Reading a glutaredoxin active-site epitope through an antibody's mutations

The residue to look at first is a tyrosine on the target, wedged between the two cysteines of the active-site motif of a glutaredoxin from Roseateles. It is an exposed aromatic with a phenylalanine right after it and a lysine and an arginine close by, so a binder here has to deal with both ring surfaces and positive charge. The binder is an antibody Fv, made of VH and VL. Every structure and every binding outcome below is computed, not measured, so whether any of these designs really binds is unknown.

Target sequence: MNTFRKTWLPLIVVAALAWGAAWGLRSWQAADQASRLQAAVKPGDIVMLSSTTCYFCAKARSWLNAHAVPHRECFIETDAACLAQFQALQAQGTPTFVVRGRRVVGFDREAILAALEP

Starting antibody, VH and VL: VH: EVQLVQSGAEVKKPGASVKVSCKASGYTYTQYYYYWVRQAPGQGLEWIGEIYNKDGDTNFNEKFKSRATLTVDTSTSTAYLELSSLRSEDTAVYYCARHDDEVYWGQGTLVTVSS VL: DIQMTQSPSSLSASVGDRVTITCKASQNIYGHLAWFQQKPGKAPKGLIRSYNILESGVPSRFSGSGSGTDFTLTISSLQPEDFATYYCQQFYDDPDTFGQGTKVEIK

Computed backbone of the complex, before any changes:
């Protein structure tokens, strides 16, 4: 049996198993954290100032629905209070989110999730 | 003007995979979705799925979720659809489309699956 | 999934006729509807976005209307180049879904 198999093969196997285990644990922890954060969102935490002509607004809606995230959506074309809030925030486009009182410009999922943290 | 140019027609056997490309030109938008639609001969349009260029996030029609893969190469402005485990009922013209203020369609790619 | 039902499946019309095609969604889609035109051997072409906004270069004889679940594409005076199949699409929630199409044929 050559020296390579005796010295390097065990190390390679251990490294592969350690990397696989670490990757699996990290994946499980991320999924659990995302699920708990999404489940903790309450009605009123997320408001989307939306537009009927906005494709990204439709994608944001689909994302929020797919993750069972409570949210309220209003359309600036048909809701005067929605338009007034959009203007008061000096929003430049749709969607614009208000997440626990913090403005998030556009459909930025990382920023929405970050704004949900205390 | 945005143009979407797709790869050429393909003939495949059942059980094989196909990878269709969709290259965008004349466009510099930083955030957009590609989506894919197919049309079997004499049939209507069927949505396959979509991919967001910024983070590679995908959503699929459940019918295709187990067999379809969507990717984007931002360096070449090219989107890809790969469909595996092909069957004769997968014979269709496959279209890419891209949204911004308007919808832009590729010219279509005929994929024929035959024994 | 949101079901889209078009009516009629086909129609025959003459140049100059007013043509009306309807599309019904299985739930409120809040105006998130597009209309497409497709000629044989060609890719679909966008006509109307957000149920009533004409795409660039679309002639003014095309119009869209509707609300809630019920939407209409109207061609006020049919032209020879308008003989095609027309599709509606909802994009309110994934998966996107299409109507089955309406074929407009020469009478």
């Amino acid at each position: 049996m050559n020296t390579f198999r005796k010295t390097w093969l065990p190390l390679i196997v251990v490294a592969a198993l350690a990397w696989g285990a670490a990757w699996g644990l990290r994946s499980w922890q991320a999924a659990d954290q995302a699920s708990r954060l999404q489940a903790a969102v309450k009605p009123g935490d997320i408001v989307m100032l939306s537009s009927t002509t906005c494709y990204f607004c439709a994608k944001a809606r689909s994302w929020l629905n797919a993750h069972a995230v409570p949210h309220r959506e209003c359309f600036i074309e048909t809701d005067a209070a929605c338009l007034a809030q959009f203007q008061a925030l000096q929003a430049q486009g749709t969607p614009t989110f208000v997440v626990r009182g913090r403005r998030v410009v556009g459909f930025d999922r990382e920023a929405i999730l970050a704004a949900l943290e205390p | 003007e945005v143009q979407l140019v797709q790869s050429g027609a393909e003939v495949k056997k059942p059980g094989a995979s196909v990878k269709v490309s969709c290259k965008a030109s004349g466009y510099t938008y930083t955030q957009y979705y590609y989506y894919w639609v197919r049309q079997a001969p004499g049939q209507g349009l069927e949505w396959i799925g979509e991919i967001y260029n910024k983070d590679g996030d995908t959503n699929f029609n459940e019918k295709f979720k187990s067999r379809a893969t969507l990717t984007v190469d931002t360096s070449t402005s090219t989107a890809y659809l790969e469909l595996s485990s092909l069957r004769s009922e997968d014979t269709a013209v496959y279209y890419c489309a891209r949204h911004d203020d308007e919808v832009y369609w590729g010219q279509g790619t005929l994929v024929t699956v035959s024994s | 999934d949101i079901q889209m039902t078009q009516s009629p499946s086909s129609l025959s019309a003459s140049v100059g006729d007013r043509v009306t095609i309807t599309c019904k969604a299985s739930q409120n889609i809040y105006g998130h509807l597009a209309w497409f035109q497709q000629k044989p051997g060609k890719a679909p072409k966008g006509l109307i976005r957000s149920y009533n906004i004409l795409e660039s270069g679309v002639p003014s004889r095309f119009s869209g209307s509707g609300s809630g679940t019920d939407f209409t594409l109207t061609i006020s005076s049919l032209q020879p180049e308008d003989f095609a199949t027309y599709y509606c699409q909802q994009f309110y929630d994934d998966p996107d879904t299409f109507g089955q199409g309406t074929k407009v044929e020469i009478k």

Numbering runs sequentially along each chain, so it won't match the usual antibody schemes. The tyrosine is Tyr55, followed by Phe56, with Lys59 and Arg61 further along. In the starting model, VH Tyr33 and His99 and VL Phe91 lie against the target's Tyr55. VH Glu50 and VL Asp94 and Asp96 pair with its Lys59, and VH Asp55 and Asp57 with its Arg109. VL Tyr30 and His32 cover its Phe75. Each round mutates the current reference, and a variant replaces it only if it is predicted to bind better.

Round 1 tries VH Y33F in CDR-H1 with VL F91Y in CDR-L3. In terms of predicted binding, the pair is neither a gain nor a loss relative to the reference, which stays. VH Phe33 keeps Tyr55, Phe56 and Lys59 of the target and adds Phe107, while VL Tyr91 keeps Tyr55 but gives up Ala58. Both swaps preserve an aromatic ring, which probably explains the small effect.

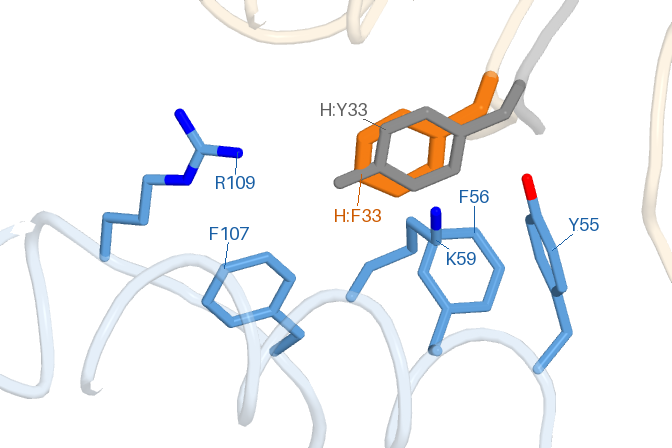
VH Y33F beside the target's Tyr55, Phe56, Lys59, Phe107 and Arg109, with the old side chain gray, the new one orange and the target's residues blue. Each close-up shows one of several predicted models, with close polar atoms joined by dashes; some don't hold up in repeat predictions, and the text doesn't count them.

Round 2 pairs VH D57E in CDR-H2 with VL D94N in CDR-L3. The combination is likely a wash by prediction, and the reference stays. VH Glu57 still touches the target's Arg109 but loses the salt bridge. VL Asn94 trades a salt bridge with Lys59 for a hydrogen bond, and keeps Ser62. Asparagine is polar but uncharged, so it can still satisfy the lysine, presumably less strongly.

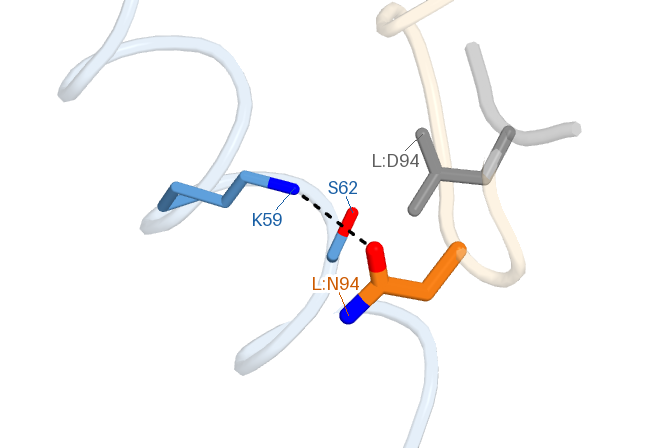
VL D94N next to the target's Lys59 and Ser62.

Round 3 changes four positions: VH Y52T and D55E in CDR-H2, VH H99R in CDR-H3 and VL F91T. For the modelled complex, this is an affinity-neutral change, so the reference is kept. VH Thr52 loses the old contact with the target's Phe56. VH Glu55 keeps the salt bridge to Arg109 but comes near Asp108, a like charge. VH Arg99 and VL Thr91 both still reach Tyr55, though VL His32 lets go of Phe75. The retained Tyr55 and Arg109 contacts may offset the losses.

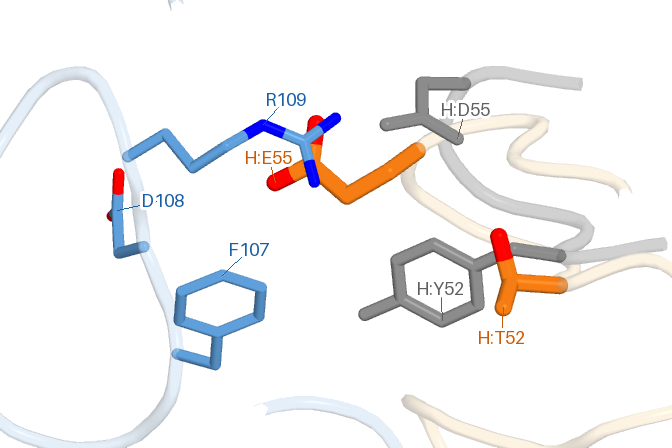
VH Y52T and D55E near the target's Phe107, Asp108 and Arg109, with the old binder laid onto the new pose.

Round 4 combines VH Y33I with VH H99Y. Per the model, the pair probably impairs recognition of the target, and the reference stands. In the reference both residues sit against Tyr55, and Tyr33 also covers Phe56 and Lys59. The variant's placement is too uncertain to read new contacts from. Isoleucine is greasy but has no ring to lay against the target's aromatics, a plausible part of the problem, though H99Y could contribute too.

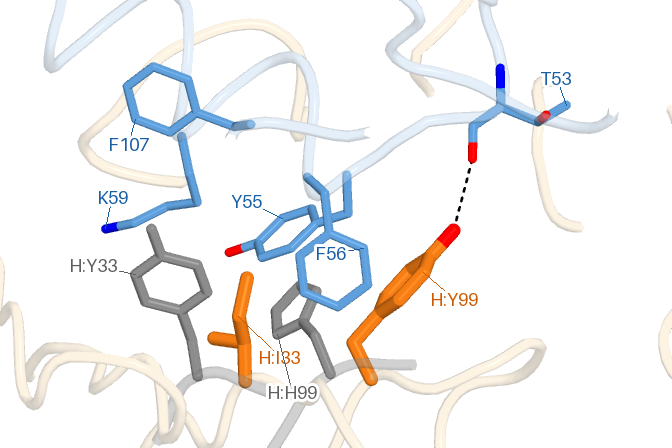
VH Y33I and H99Y around the target's Thr53, Tyr55, Phe56, Lys59 and Phe107.

Round 5 brings VH Y33M and D55E together with VL S50D in CDR-L2 and VL D93N in CDR-L3. In terms of binding, the set is predicted to be a step backward from the reference, which is retained. The old residues contact Tyr55, Phe56 and Lys59 (VH Tyr33), Arg109 (VH Asp55), the backbone of Thr52 plus Thr53 (VL Ser50) and Ser62 (VL Asp93). No trustworthy new contacts exist for comparison. Losing the ring at VH 33 is again a reasonable suspect, but four mutations moved at once.

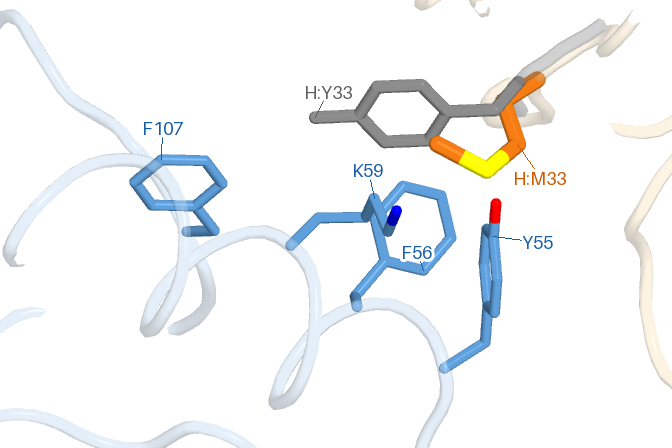
VH Y33M, laid onto the earlier design's pose, with the target's Tyr55, Phe56, Lys59 and Phe107.

Round 6 tests VH Y35L in CDR-H1 and VH D55R in CDR-H2. This is likely a setback according to the prediction, so nothing carries forward. VH Tyr35 only grazes the target's Tyr55, whereas VH Asp55 forms a salt bridge with Arg109. Arginine puts positive charge opposite positive charge, which is the likelier cause, even though the variant's own pose is unclear.

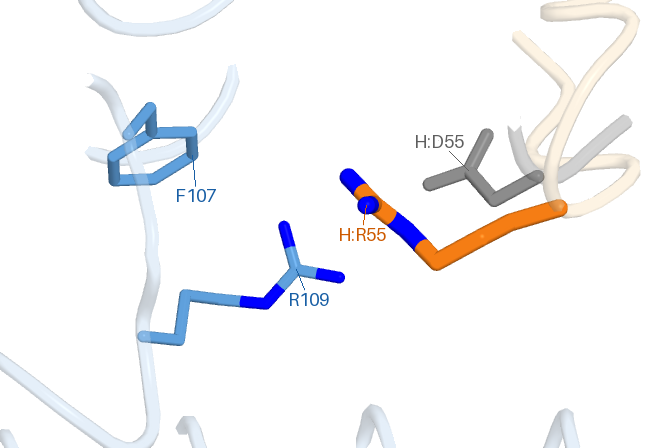
VH D55R facing the target's Phe107 and Arg109.

Round 7 puts acids at two places, VH Y35D and VL F91E. For the binder in complex with the target, this is a predicted affinity-neutral change, and the reference remains. VH Asp35 brushes Tyr55 and Lys59. VL Glu91 drops Tyr55 and only skims Ala58, and elsewhere VL His32 loses Phe75 and VL Asp96 loses its salt bridge with Lys59. The contacts look poorer, and they don't explain why the outcome holds level.

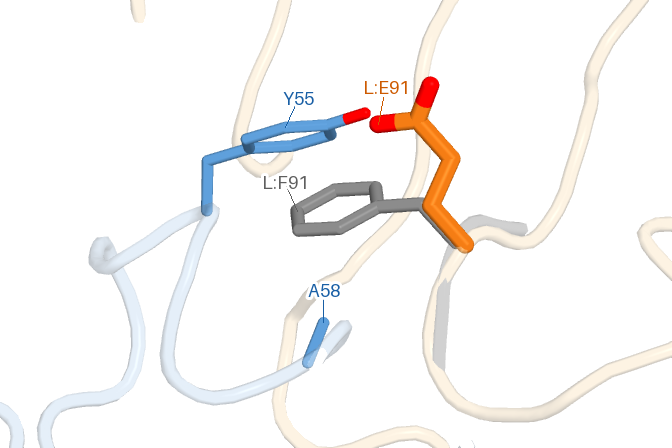
VL F91E by the target's Tyr55 and Ala58.

Round 8 makes VH Q31L and VH Y33R, both in CDR-H1. Per the model, the pair probably impairs recognition of the target, and by a large margin, so the reference is unchanged. VH Gln31 merely grazes Phe56, while VH Tyr33 holds Tyr55, Phe56 and Lys59. Arginine swaps a ring for a positive charge near Lys59, which probably repels it. The variant itself has no dependable pose.

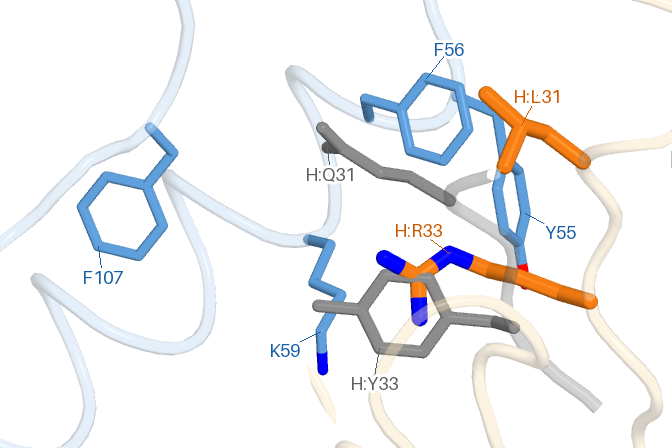
VH Q31L and Y33R with the target's Tyr55, Phe56, Lys59 and Phe107.

Round 9 moves to CDR-L1 with VL Y30M and VL H32F. In terms of predicted binding, the pair is an improvement over the reference and becomes the new one. VL Met30 still covers the target's Phe75. VL Phe32 gives up His32's hydrogen bond to Arg61 but now lies against Thr52, Ala58, Arg61 and Phe75. The wider nonpolar contact likely helps, although the two mutations are not separated.

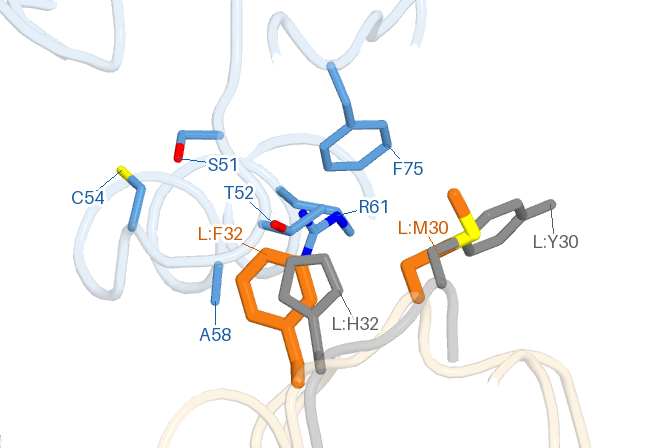
VL Y30M and H32F among the target's Ser51, Thr52, Cys54, Ala58, Arg61 and Phe75.

Round 10 replaces two CDR-L3 acids, VL D94Y and VL D96Y. The double mutation is likely an improvement by prediction, and it is carried forward. VL Asp94 gives up its salt bridge with Lys59 and its backbone bond to Ser62, but Tyr94 still rests on Ser62. VL Asp96 was only grazing Lys59, and Tyr96 hydrogen-bonds to Ser62. VL Asp93 shifts from Ser62 to Asn65, and VH His99 gains a backbone bond to Tyr55. Tyrosine offers both a ring and a hydroxyl, which may suit this polar helix surface.

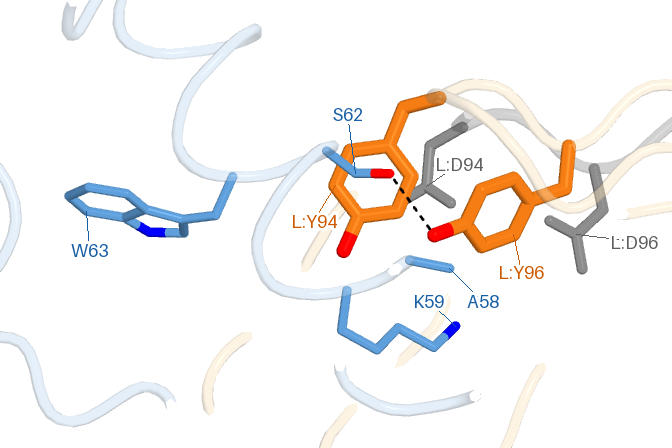
VL D94Y and D96Y over the target's Ala58, Lys59, Ser62 and Trp63.

Round 11 stays in CDR-L3 with VL Y92L and VL Y96R. For the modelled complex, this is a strongly affinity-reducing change, and the reference stays. VL Tyr92 covers the target's Arg61 and makes backbone bonds to Arg61 and Ser62, while VL Tyr96 bonds to Ser62. The new pose is unreliable. Leucine removes a ring beside Arg61, and arginine adds positive charge to an already positive area, so either could hurt.

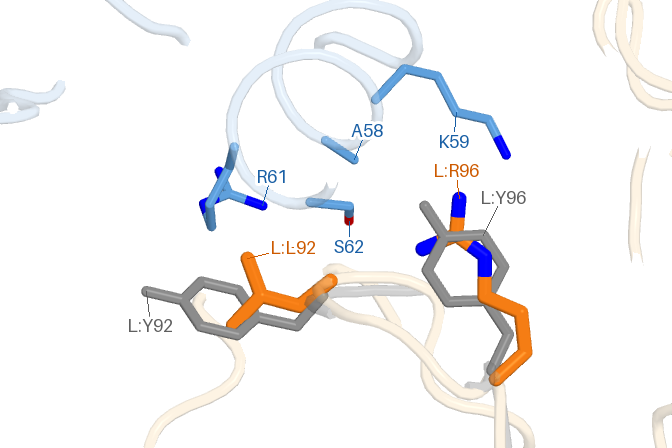
VL Y92L and Y96R, laid onto the earlier design's pose, near the target's Ala58, Lys59, Arg61 and Ser62.

Round 12 joins VH Y33F with VL Y92W. Per the model, the pair probably leaves recognition of the target intact, without displacing the reference. VH Phe33 keeps all three of its partners. VL Trp92 keeps the backbone bonds and Arg61, and its larger ring also reaches Phe75. Both positions stay aromatic, which fits the level result.

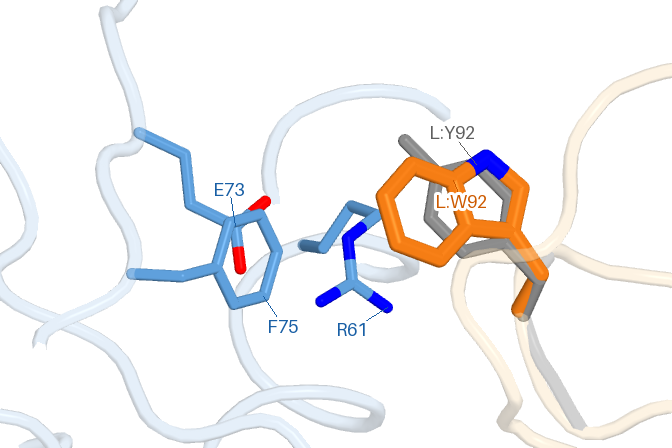
VL Y92W alongside the target's Arg61, Glu73 and Phe75.

Round 13 pairs VH E50N in CDR-H2 with VH D100I in CDR-H3. In terms of binding, it is predicted to be a large step backward from the reference, which is kept. VH Glu50 has a salt bridge with the target's Lys59, and VH Asp100 just grazes Tyr55. Asparagine cannot supply the negative charge, a likely contributor, but the variant's pose is too vague to confirm it.

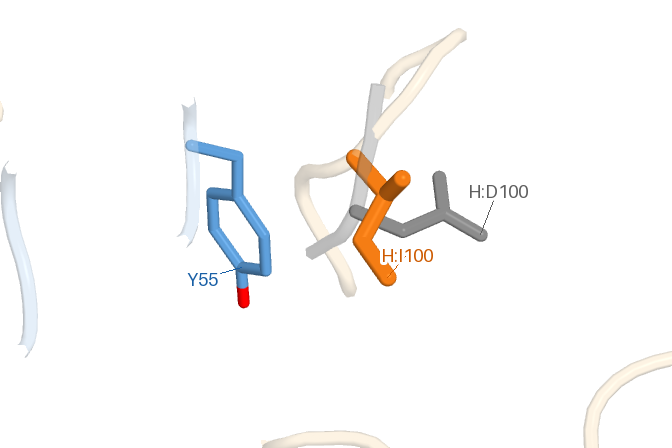
VH D100I, laid onto the earlier design's pose, with the target's Tyr55.

Round 14 combines VH D57F and H99Q with VL M30Y and F91Y. The set is likely a setback by prediction, so the reference holds. VH Phe57 touches Trp63 and Arg109 but loses the salt bridge to Arg109. VH Gln99 keeps Tyr55 without the backbone bond, VL Tyr30 still covers Phe75, and VL Tyr91 only skims Ala58. The lost charge pair may matter, but round 2 also lost it at no predicted cost, so the cause stays open.

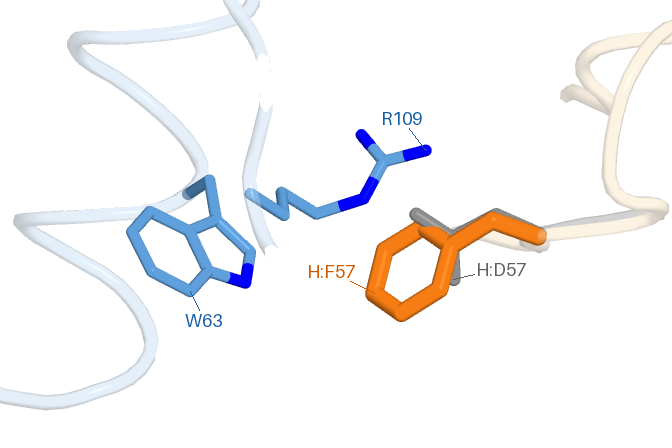
VH D57F against the target's Trp63 and Arg109.

Round 15 installs two tryptophans, VL I53W in CDR-L2 and VL D93W in CDR-L3. For the binder in complex with the target, this is predicted to be a severely affinity-reducing change, and the reference survives. VL Ile53 lightly touches Thr53, and VL Asp93 hydrogen-bonds to Asn65. Tryptophan at 93 is bulky and removes the acid, a plausible problem, though no clear pose shows which mutation does the damage.

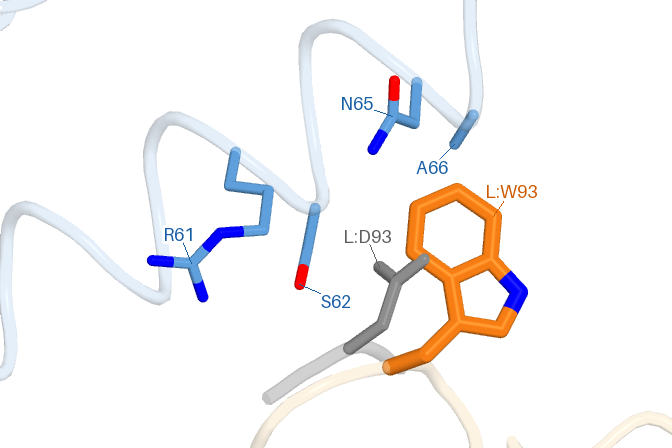
VL D93W near the target's Arg61, Ser62, Asn65 and Ala66.

Round 16 makes VH H99Q with VL M30K, F91Y and Y92W. Per the model, the set probably enhances recognition of the target, and it becomes the reference. VH Gln99 keeps Tyr55, and VL Lys30 only brushes Thr52 and Phe75. VL Tyr91 now lies on Tyr55 and Ala58, and VL Trp92 covers Arg61 and Phe75. VH Tyr33 loses Tyr55 but keeps Phe56 and Lys59. Added aromatic contact from VL may be the gain, but no single mutation can claim it.

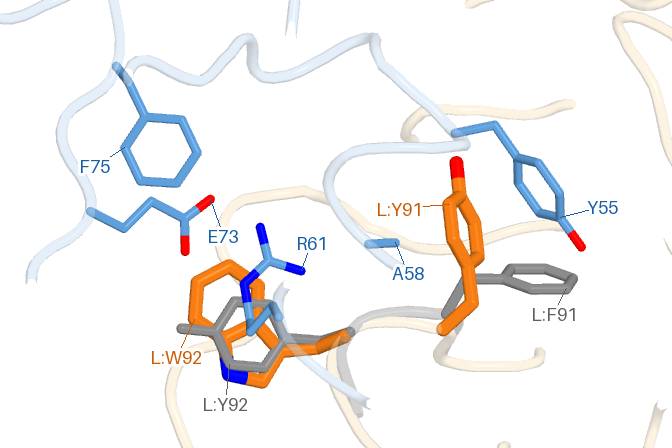
VL F91Y and Y92W around the target's Tyr55, Ala58, Arg61, Glu73 and Phe75.

Round 17 tries VH Y33F again, now with VH D101F in CDR-H3. In terms of predicted binding, the pair is a step backward from the reference, which stays. VH Phe33 keeps Phe56 and Lys59, and VH residue 101 has no lasting target contact before or after. The contacts don't explain the drop. Y33F was tolerated twice before, which makes D101F the more likely suspect.

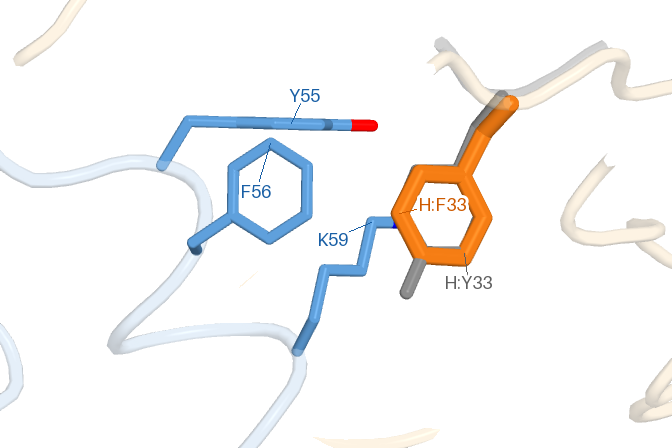
VH Y33F with the target's Tyr55, Phe56 and Lys59.

Round 18 changes VH Q99L and VL D93E, Y94F and Y96E. The set is likely a major setback by prediction, and the reference is not replaced. VH Gln99 touches Tyr55, VL Asp93 bonds to Asn65, and VL Tyr94 and Tyr96 cover Ser62, with Tyr96 also hydrogen-bonding to it. The variant's pose can't be trusted. Losing the ring at 96 may hurt, but four mutations share the blame.

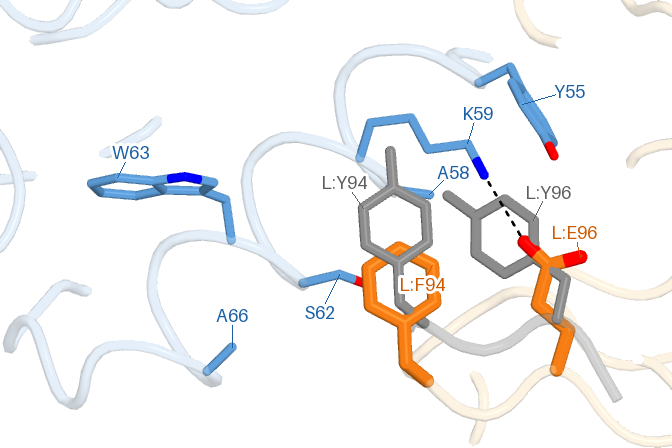
VL Y94F and Y96E by the target's Tyr55, Ala58, Lys59, Ser62, Trp63 and Ala66.

The overall best is therefore the round 16 design, predicted to bind far better than the starting antibody.

Final design, VH and VL: VH: EVQLVQSGAEVKKPGASVKVSCKASGYTYTQYYYYWVRQAPGQGLEWIGEIYNKDGDTNFNEKFKSRATLTVDTSTSTAYLELSSLRSEDTAVYYCARQDDEVYWGQGTLVTVSS VL: DIQMTQSPSSLSASVGDRVTITCKASQNIKGFLAWFQQKPGKAPKGLIRSYNILESGVPSRFSGSGSGTDFTLTISSLQPEDFATYYCQQYWDYPYTFGQGTKVEIK

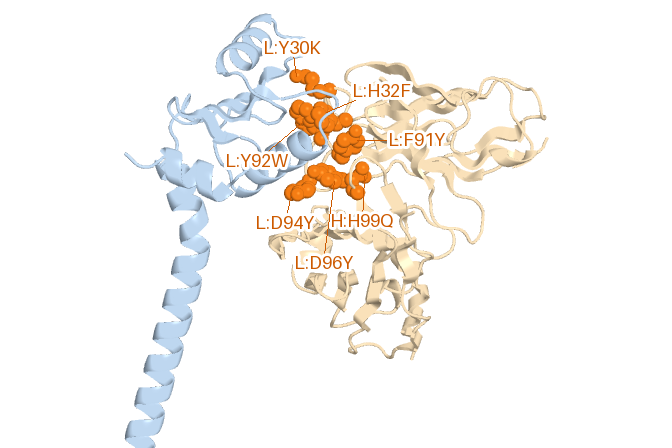
The whole final complex, target pale blue and binder pale orange, with the side chains that differ from the start as orange spheres.

So what does this target want? The predictions favor an aromatic at VH 33, over Phe56 and Lys59: phenylalanine is usually tolerated, while every set containing isoleucine, methionine or arginine there does worse. They favor keeping acids at VH 50 for Lys59 and VH 55 for Arg109, and avoiding arginine at 55. VH 57 is less settled, since glutamate is tolerated and phenylalanine appears only in a losing mixture.

On VL, the predictions favor phenylalanine at 32 against Phe75 and its neighbors, an aromatic at 92 over Arg61, and tyrosines at 94 and 96 along Ser62. Keep aspartate at 93, now facing Asn65, because every set that changes it loses, though never in isolation. VL 91 is permissive, and VL 30 accepts methionine or lysine in winning sets. VH 99 depends on its company: glutamine appears in both a winning and a losing set. Above all, be wary of placing new positive charge near Lys59, Arg61 or Arg109, and of giving up rings that cover the target's aromatic and cationic surface.